The target was flagellar protein FliT from Microvirga: MTETTFENAVDEMLGRLDPIMLVIQQGGGEAALYSLQQQLIELMGLIERNPGIEAATGDLYAAAEALVIDRAASLQPMARKLRLLVEAHQRFRNQLSAARPLKPGHKGVWLHGNLRFAA

The starting nanobody, numbered sequentially along its chain, was: DVQLVESGGGLVQPGGSLRLSCAASGRGFSIRRMGWFRQAPGKEREFVVAIIGGRTFYDAVSLEGRFTISRDNAKNTVYLQINSLRPEDTAVYYCASGRPFPPPGRFGPEDFDYWGQGTLVTVSS

Backbone model:
């Protein structure tokens, strides 16, 4: 994958991810979390292993999950969790800006050793 | 706060097939990492297969395509289909649940939070 093609692929993935983040912020439930999970799985398959991005990915999903679960339980404060989600999203975008494409022939984050990835 | 109950184990002949079931309780089934492990007598618990979202992860060399995981979100149930059973598949099979994003690409026992009681599969010659 060329550097320009990689940058376009990342931009396309962010274009799909950002609306899902808005849905979650605006009251989305488990279906939105499932969509977020899917986009993060696909995105991580395009990039070289990077501990910062991996940590930011985990933090992003945890913040989204916490918001969705607490909202379903009907207990406050939602404002703090909304702020934490927005901050986690920004850190994820910042880490992704330093991402490098997966080199040809390398298996990436999900496919170490004999592990296989199937739909 | 997840509870997992496996079923479907039993005694089978070599070459046979079994489908194991794992009934899950609690919220958020569709968004959890779900997986199967097995532990043969005298051996460490080993990873078999997992599903995260719509994607499955398995050890292609060790399993030779004989093990298939599936998930029915409407029934909160995960399945393990085991085909072409061999005596070396004899083990207690455990269903496990975890967060989808522990360190990516890691499927050790420490990467799962909740475990079932196990179901015994015996393959006799």
């Amino acid at each position: 994958m060329t550097e320009t093609t990689f940058e376009n692929a990342v931009d396309e993935m962010l274009g799909r991810l950002d609306p899902i983040m808005l849905v979650i912020q605006q009251g989305g439930g488990e279906a939105a979390l499932y969509s977020l999970q899917q986009q993060l799985i696909e995105l991580m398959g395009l990039i070289e292993r990077n501990p910062g991005i991996e940590a930011a990915t985990g933090d992003l999903y945890a913040a989204a999950e916490a918001l969705v679960i607490d909202r379903a339980a009907s207990l406050q404060p939602m404002a703090r969790k909304l702020r934490l989600l927005v901050e986690a999203h920004q850190r994820f975008r910042n880490q992704l800006s330093a991402a490098r494409p997966l080199k040809p022939g390398h298996k990436g984050v999900w496919l170490h050793g004999n592990l296989r990835f199937a739909a | 706060d997840v509870q997992l109950v496996e079923s479907g184990g039993g005694l089978v002949q070599p070459g046979g097939s079994l489908r194991l079931s794992c009934a899950a309780s609690g919220r958020g089934f569709s968004i959890r990492r779900m997986g199967w492990f097995r532990q043969a007598p005298g051996k460490e618990r080993e990873f078999v297969v997992a599903i995260i979202g719509g994607r499955t992860f398995y050890d292609a060399v060790s399993l030779e395509g004989r093990f298939t995981i599936s998930r029915d979100n409407a029934k909160n149930t995960v399945y393990l289909q085991i085909n072409s059973l061999r005596p070396e598949d004899t083990a207690v099979y455990y269903c496990a649940s975890g967060r989808p994003f522990p360190p990516p690409g890691r499927f050790g026992p420490e990467d799962f939070d909740y475990w079932g009681q196990g179901t015994l599969v015996t393959v006799s010659s």

All structures and binding outcomes here were predictions, and none was checked by experiment.

## Mutant 1

With P102V + P104G in CDR3, the binder's predicted engagement with the target was roughly preserved. Position 102 made no lasting contact either way. Glycine gave up the proline's packing against target E54 and W110 but hydrogen-bonded to E54 through its backbone, perhaps an even trade. The starting design remained the template.

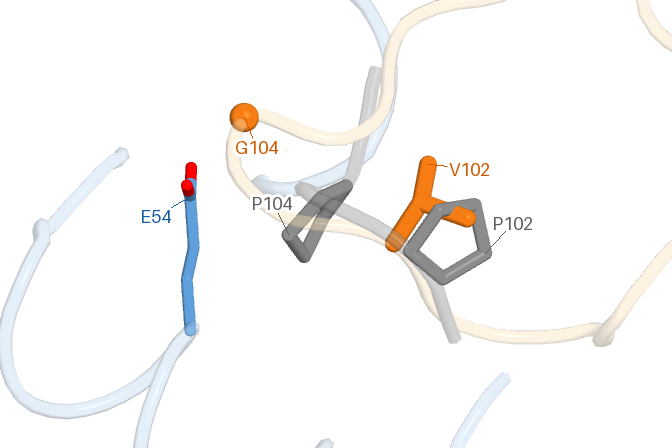
P104G and P102V near target E54, with the old binder overlaid on the new pose (old side chains gray, new orange, target blue). Here and below, any dashes link polar atoms that lie close in one sampled model; the description keeps to bonds found in a majority of the models.

## Mutant 2

Here F57I + P104G + E110G kept modelled binding about steady. In CDR2, I57 left target W110 for the hydrophobic L115 and F117, while G104 only grazed target E54. Binder position 110 had no stable contact before or after. Gains and losses seemed to cancel, and nothing was kept.

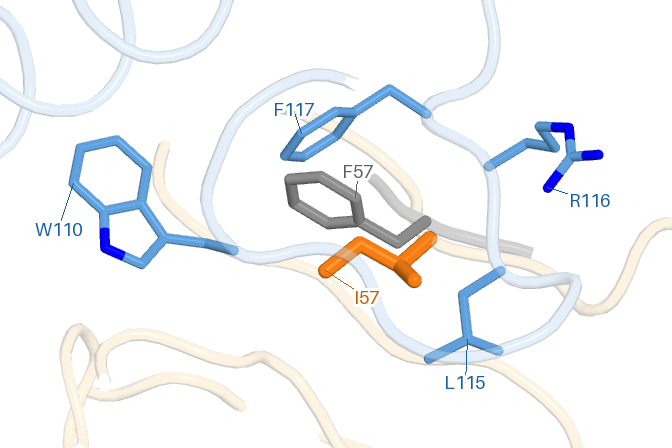
F57I with target W110, L115, R116 and F117.

## Mutant 3

The G53E + Y58W variant's predicted affinity decreased sharply, and it had no reliable pose. In CDR2, G53 had made a backbone hydrogen bond to target Q37, and Y58 had rested against target R116. Either larger side chain may have crowded the interface.

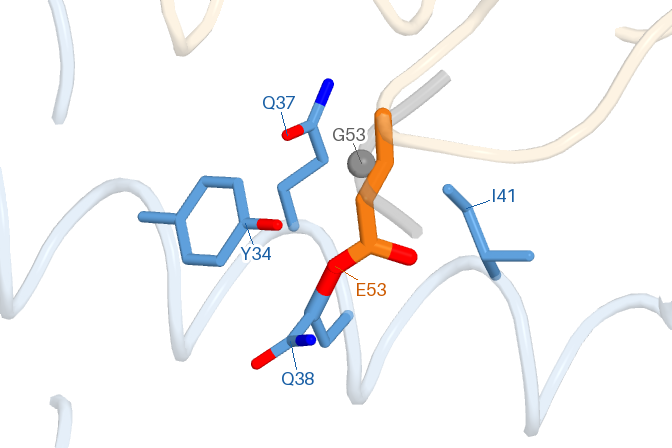
G53E with target Y34, Q37, Q38 and I41.

## Mutant 4

In silico, F57I + P104G + G105L raised affinity greatly. G105 had only brushed target V109 and W110, whereas leucine lay against target E54, T57, G58 and W110. The backbones of G104 and L105 hydrogen-bonded to target R49, and I57 nestled among target L111, L115 and F117.

Since F57I and P104G had been neutral alongside E110G, I suspected the leucine of filling unused space, though it was never tested alone. This mutant became the template.

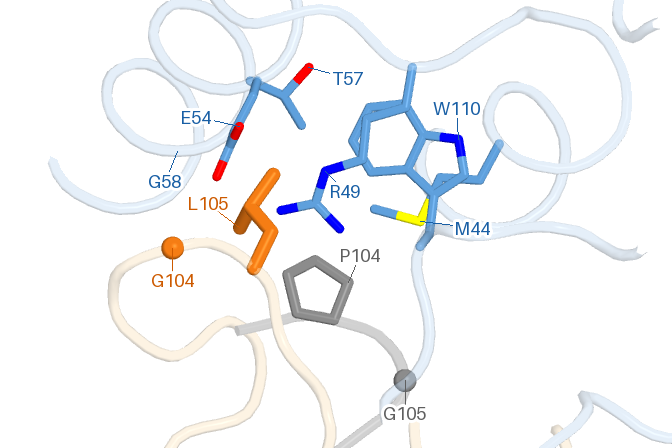
G105L and P104G with target M44, R49, E54, T57, G58 and W110, the old binder overlaid on the new pose.

## Mutant 5

I'd call G54I + D59L a heavy loser for predicted binding. The backbone of G54 had hydrogen-bonded to target Y34, but isoleucine merely skimmed target Q38. L59 loosened the aspartate's contact with target L115. The pose shifted and binder Y58 lost target R116 and F117, suggesting that CDR2 could not accommodate the pair.

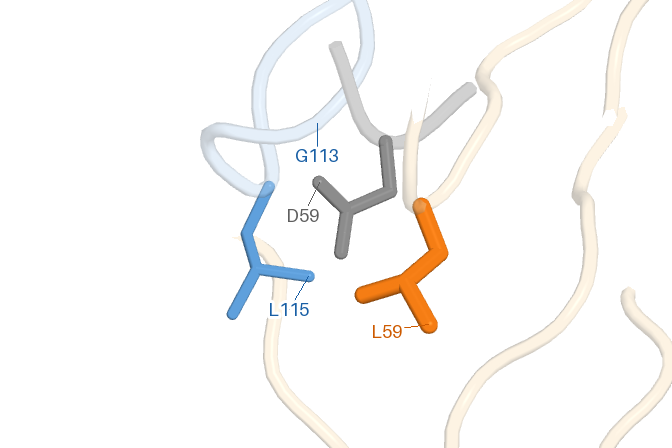
D59L with target G113 and L115, the old binder overlaid on the new pose.

## Mutant 6

One would expect the R32Y + P102V variant to bind more tightly than the template. Neither old residue had a persistent contact, and the new ones made only glancing ones: Y32 in CDR1 with target Q37 and E65, and V102 with target E54.

The benefit may have been indirect, as binder S30 gained contact with target Y34, and the S30 and I31 backbones gained hydrogen bonds to target Q37 and Y61, respectively. Some packing was lost, including L105 against target W110. Both replacements went into the template.

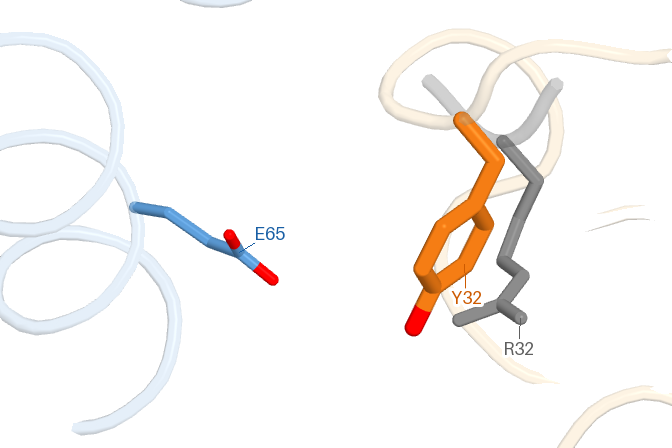
R32Y with target E65.

## Mutant 7

With T56E + R99K, predicted engagement was badly impaired. T56 had lain against target A118 and paired with its backbone, and glutamate did neither. In CDR3, K99 formed a salt bridge with target E65 that R99 lacked in this template, but it apparently could not offset the loosened CDR2.

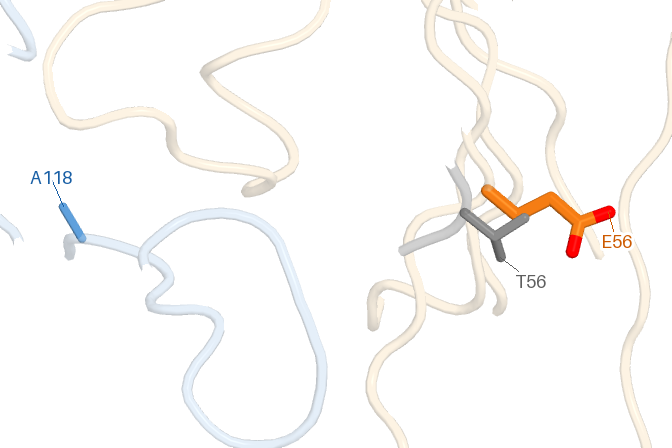
T56E with target A118.

## Mutant 8

Here R55N + G104Q + R106N lowered modelled binding steeply, leaving no trustworthy pose. R55 had lain along target I41 and F117, formed a salt bridge with E42 and hydrogen-bonded to the A118 backbone. Asparagine lacked its reach and charge. Glutamine may also have disturbed G104's backbone bonds to target E54 and H112, while R106 had only brushed H112.

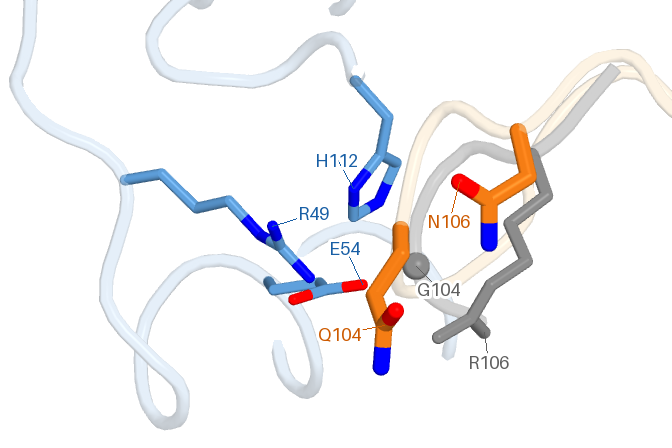
G104Q and R106N with target R49, E54 and H112, the variant overlaid on the template's pose.

## Mutant 9

The I31L + R99Q variant's computed affinity fell a long way. I31 had fitted among target E30, L33, E65 and I69. Leucine, branched differently, swapped E65 and I69 for Y34 and lost the backbone bond to target Y61. Q99 added only faint contact with target Y61 and E65, so a poorer CDR1 fit seemed the likelier cause.

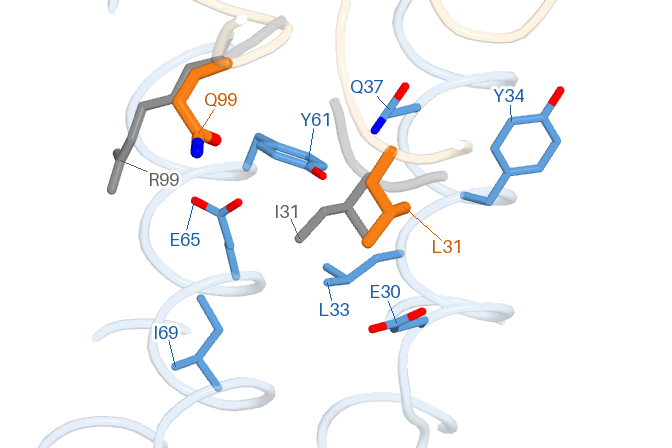
I31L and R99Q with target E30, L33, Y34, Q37, Y61, E65 and I69.

## Mutant 10

In silico, I31V + T56L lowered affinity drastically. The shorter V31 held none of the isoleucine's contacts, and L56 left target A118 for I41, M44 and L115. The pose moved, and binder G28 and S30 lost their hydrogen bonds to the target. The new hydrophobic contacts apparently did not compensate for an unseated CDR1.

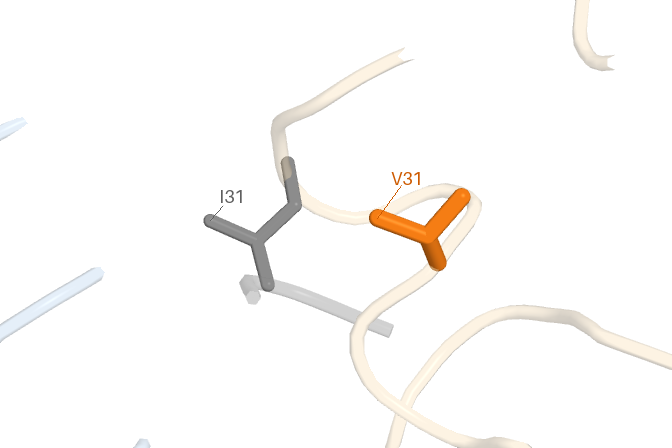
I31V, with the old binder overlaid on the new pose and no target residue close enough to draw.

## Mutant 11

I'd rate R55V + I57R + Y58N a major loser for predicted binding, and no dependable pose emerged. Valine could not form R55's salt bridge with target E42. Arginine put a charge where I57 had met target L111, L115 and F117, and asparagine removed the ring that had covered target R116, F117 and A118. Any of these could have contributed.

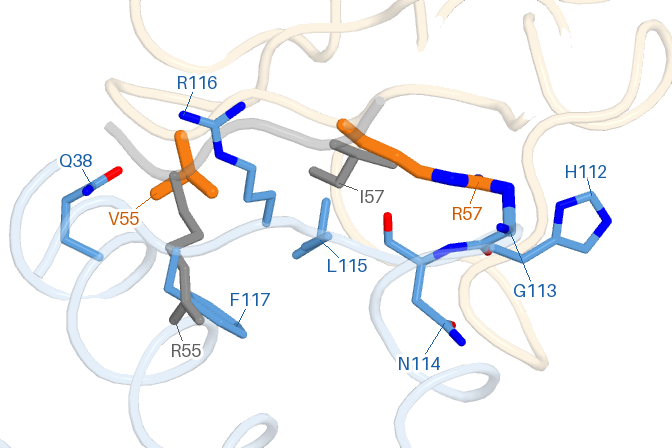
R55V and I57R with target Q38, H112, G113, N114, L115, R116 and F117.

## Mutant 12

One would expect the I31K + G104R variant to bind far more weakly than the template. It could not be placed with confidence. Long, charged side chains replaced an isoleucine tucked against target L33 and I69 and a glycine bonded to target E54 and H112. Nearby target glutamates apparently did not make up for the poor fit.

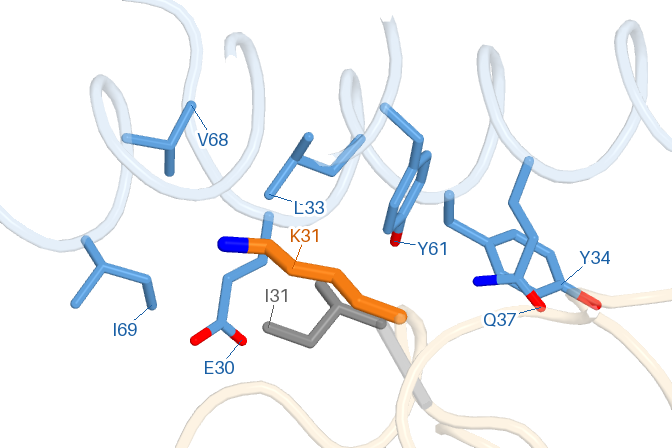
I31K with target E30, L33, Y34, Q37, Y61, V68 and I69, the variant overlaid on the template's pose.

## Mutant 13

With T56I + Y58N + F101L, predicted engagement was severely impaired. I56 retained the threonine's contacts with target A118. N58 kept the backbone bond to target R116 but lost the tyrosine's packing. In CDR3, L101 still reached target Q37, L40 and Y61, but no longer M44 or T57. Losing the aromatic surfaces plausibly hurt, and CDR1 also shed hydrogen bonds.

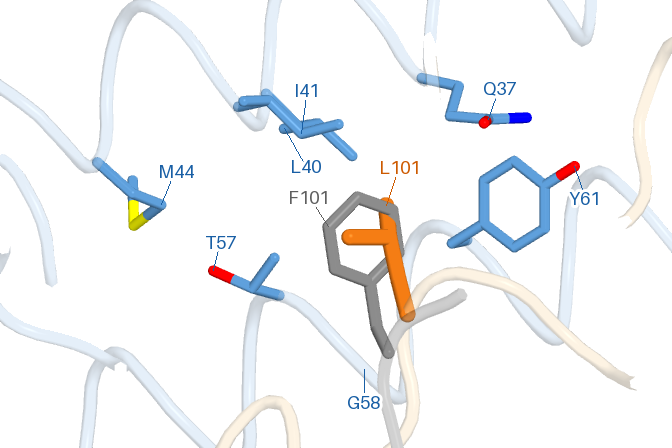
F101L with target Q37, L40, I41, M44, T57, G58 and Y61.

## Mutant 14

Here S30G + R55K + F107I cut computed binding sharply, and no convincing pose remained. S30 had touched target Y34 and bonded to Q37, while F107 in CDR3 had leaned on target L111 and L115. Both became smaller. Lysine kept R55's charge but perhaps could not bridge target E42 and A118 as arginine had.

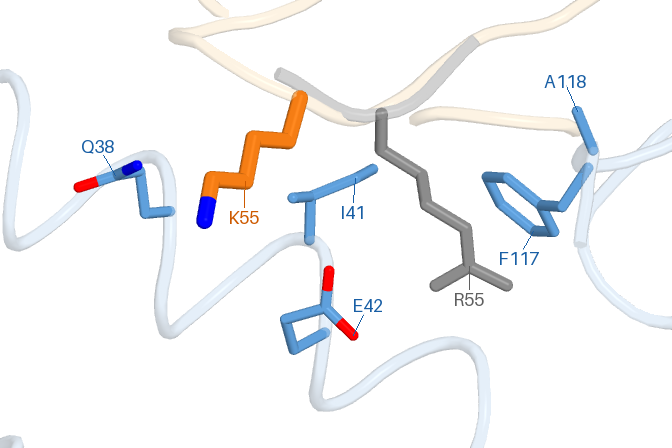
R55K with target Q38, I41, E42, F117 and A118, the variant overlaid on the template's pose.

## Mutant 15

The I52Q + T56I variant's predicted affinity decreased greatly. In CDR2, the polar Q52 stayed against target I41 but lost the isoleucine's contact with Q37. I56 again preserved the contacts with target A118. Binder S30 let go of target Y34 and Q37, though these modest changes did not fully explain so large a drop.

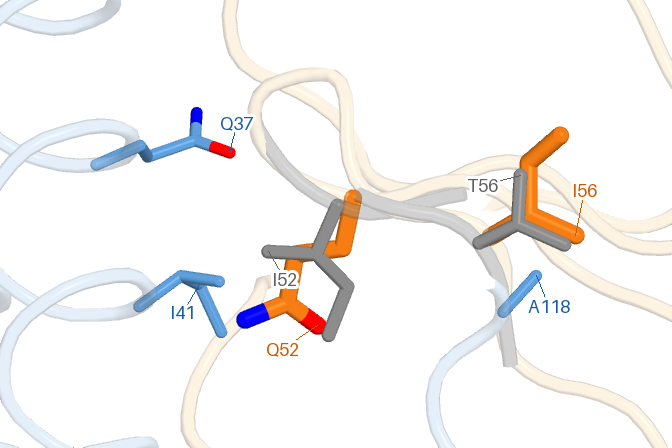
T56I and I52Q with target Q37, I41 and A118.

## Mutant 16

In silico, I31L + P100V lowered affinity, though less than the preceding mutants. L31 again traded target E65 and I69 for Y34. In CDR3, V100 kept target Q37 but lost the proline's contact with Y61. Binder S30, I52 and G53 all lost interactions with target Q37, suggesting a looser fit around that glutamine.

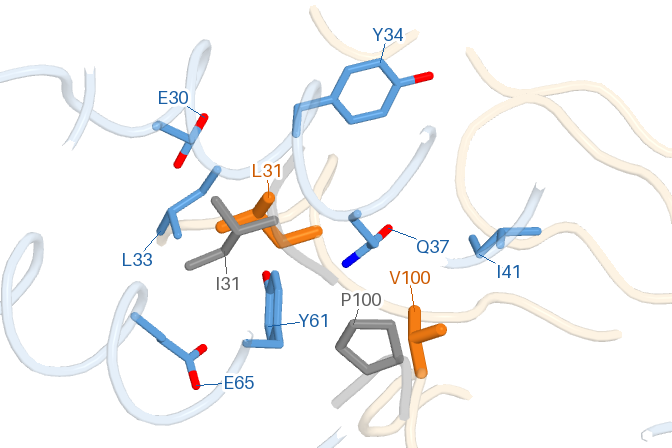
I31L and P100V with target E30, L33, Y34, Q37, I41, Y61 and E65.

## Mutant 17

I'd call Y32R + R55V + Y58N a big loser for modelled binding. The restored R32 lost the tyrosine's light contacts with target Q37 and E65. V55 retained only target I41, and N58 left target R116, F117 and A118, just grazing H112. The pose shifted, probably because CDR2 had lost its anchors.

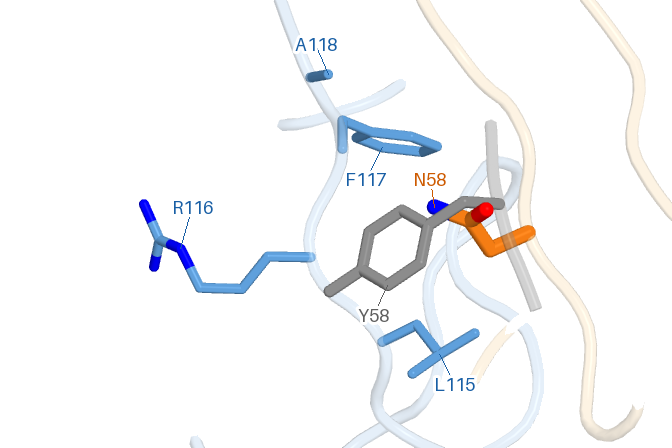
Y58N with target L115, R116, F117 and A118.

## Mutant 18

One would expect the F101P + L105R variant to bind much more weakly than the template, and its placement was unreliable. Proline could hardly cover the patch of target Q37, L40, M44, T57 and Y61 as F101 had. Arginine brought charge where L105 had met the nonpolar target M44 and L111.

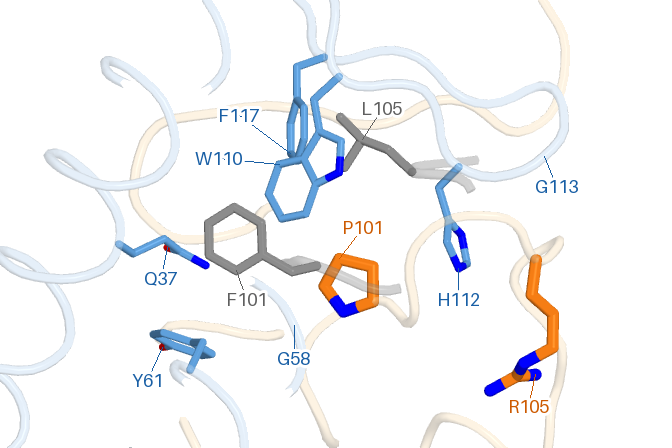
F101P and L105R with target Q37, G58, Y61, W110, H112, G113 and F117.

## What the target wanted

The best design was mutant 6, carrying R32Y + F57I + P102V + P104G + G105L, with a confidently modelled interface and far better predicted binding than the start: DVQLVESGGGLVQPGGSLRLSCAASGRGFSIYRMGWFRQAPGKEREFVVAIIGGRTIYDAVSLEGRFTISRDNAKNTVYLQINSLRPEDTAVYYCASGRPFVPGLRFGPEDFDYWGQGTLVTVSS

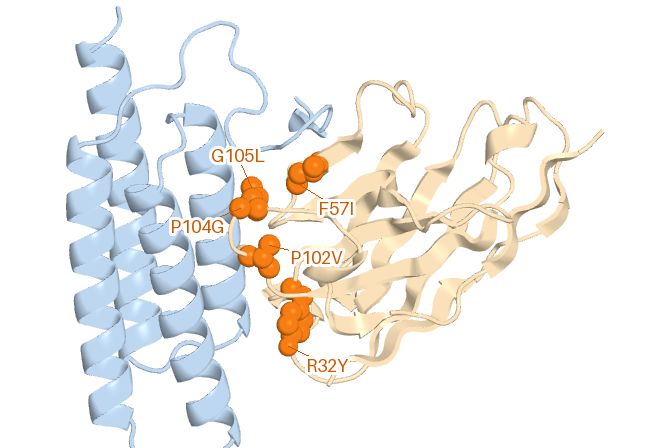
The final complex, target pale blue and binder pale orange, with side chains that differ from the start as orange spheres.

Every mutant combined replacements, so preferences at single positions remained inferences. Against the target's helices, the predictions favored binder I31 beside target L33 and I69, hydrophobic I52 and small G53 at target Q37, and P100 with aromatic F101 against target Y61. G54 and G104 suited sites that bonded through the backbone.

Along the target's C-terminal stretch, they favored binder R55 reaching target E42 and A118, with T56 and aromatic Y58 pairing with the target backbone. Hydrophobic I57, L105 and F107 covered a nonpolar patch formed by target M44, L111, L115 and F117.

The predictions argued against charge at binder positions 31, 57 and 105, smaller side chains at 58 and 101, and bulk at 53 and 54. Even conservative replacements of I31 or R55 appeared only in mutants predicted to bind more weakly.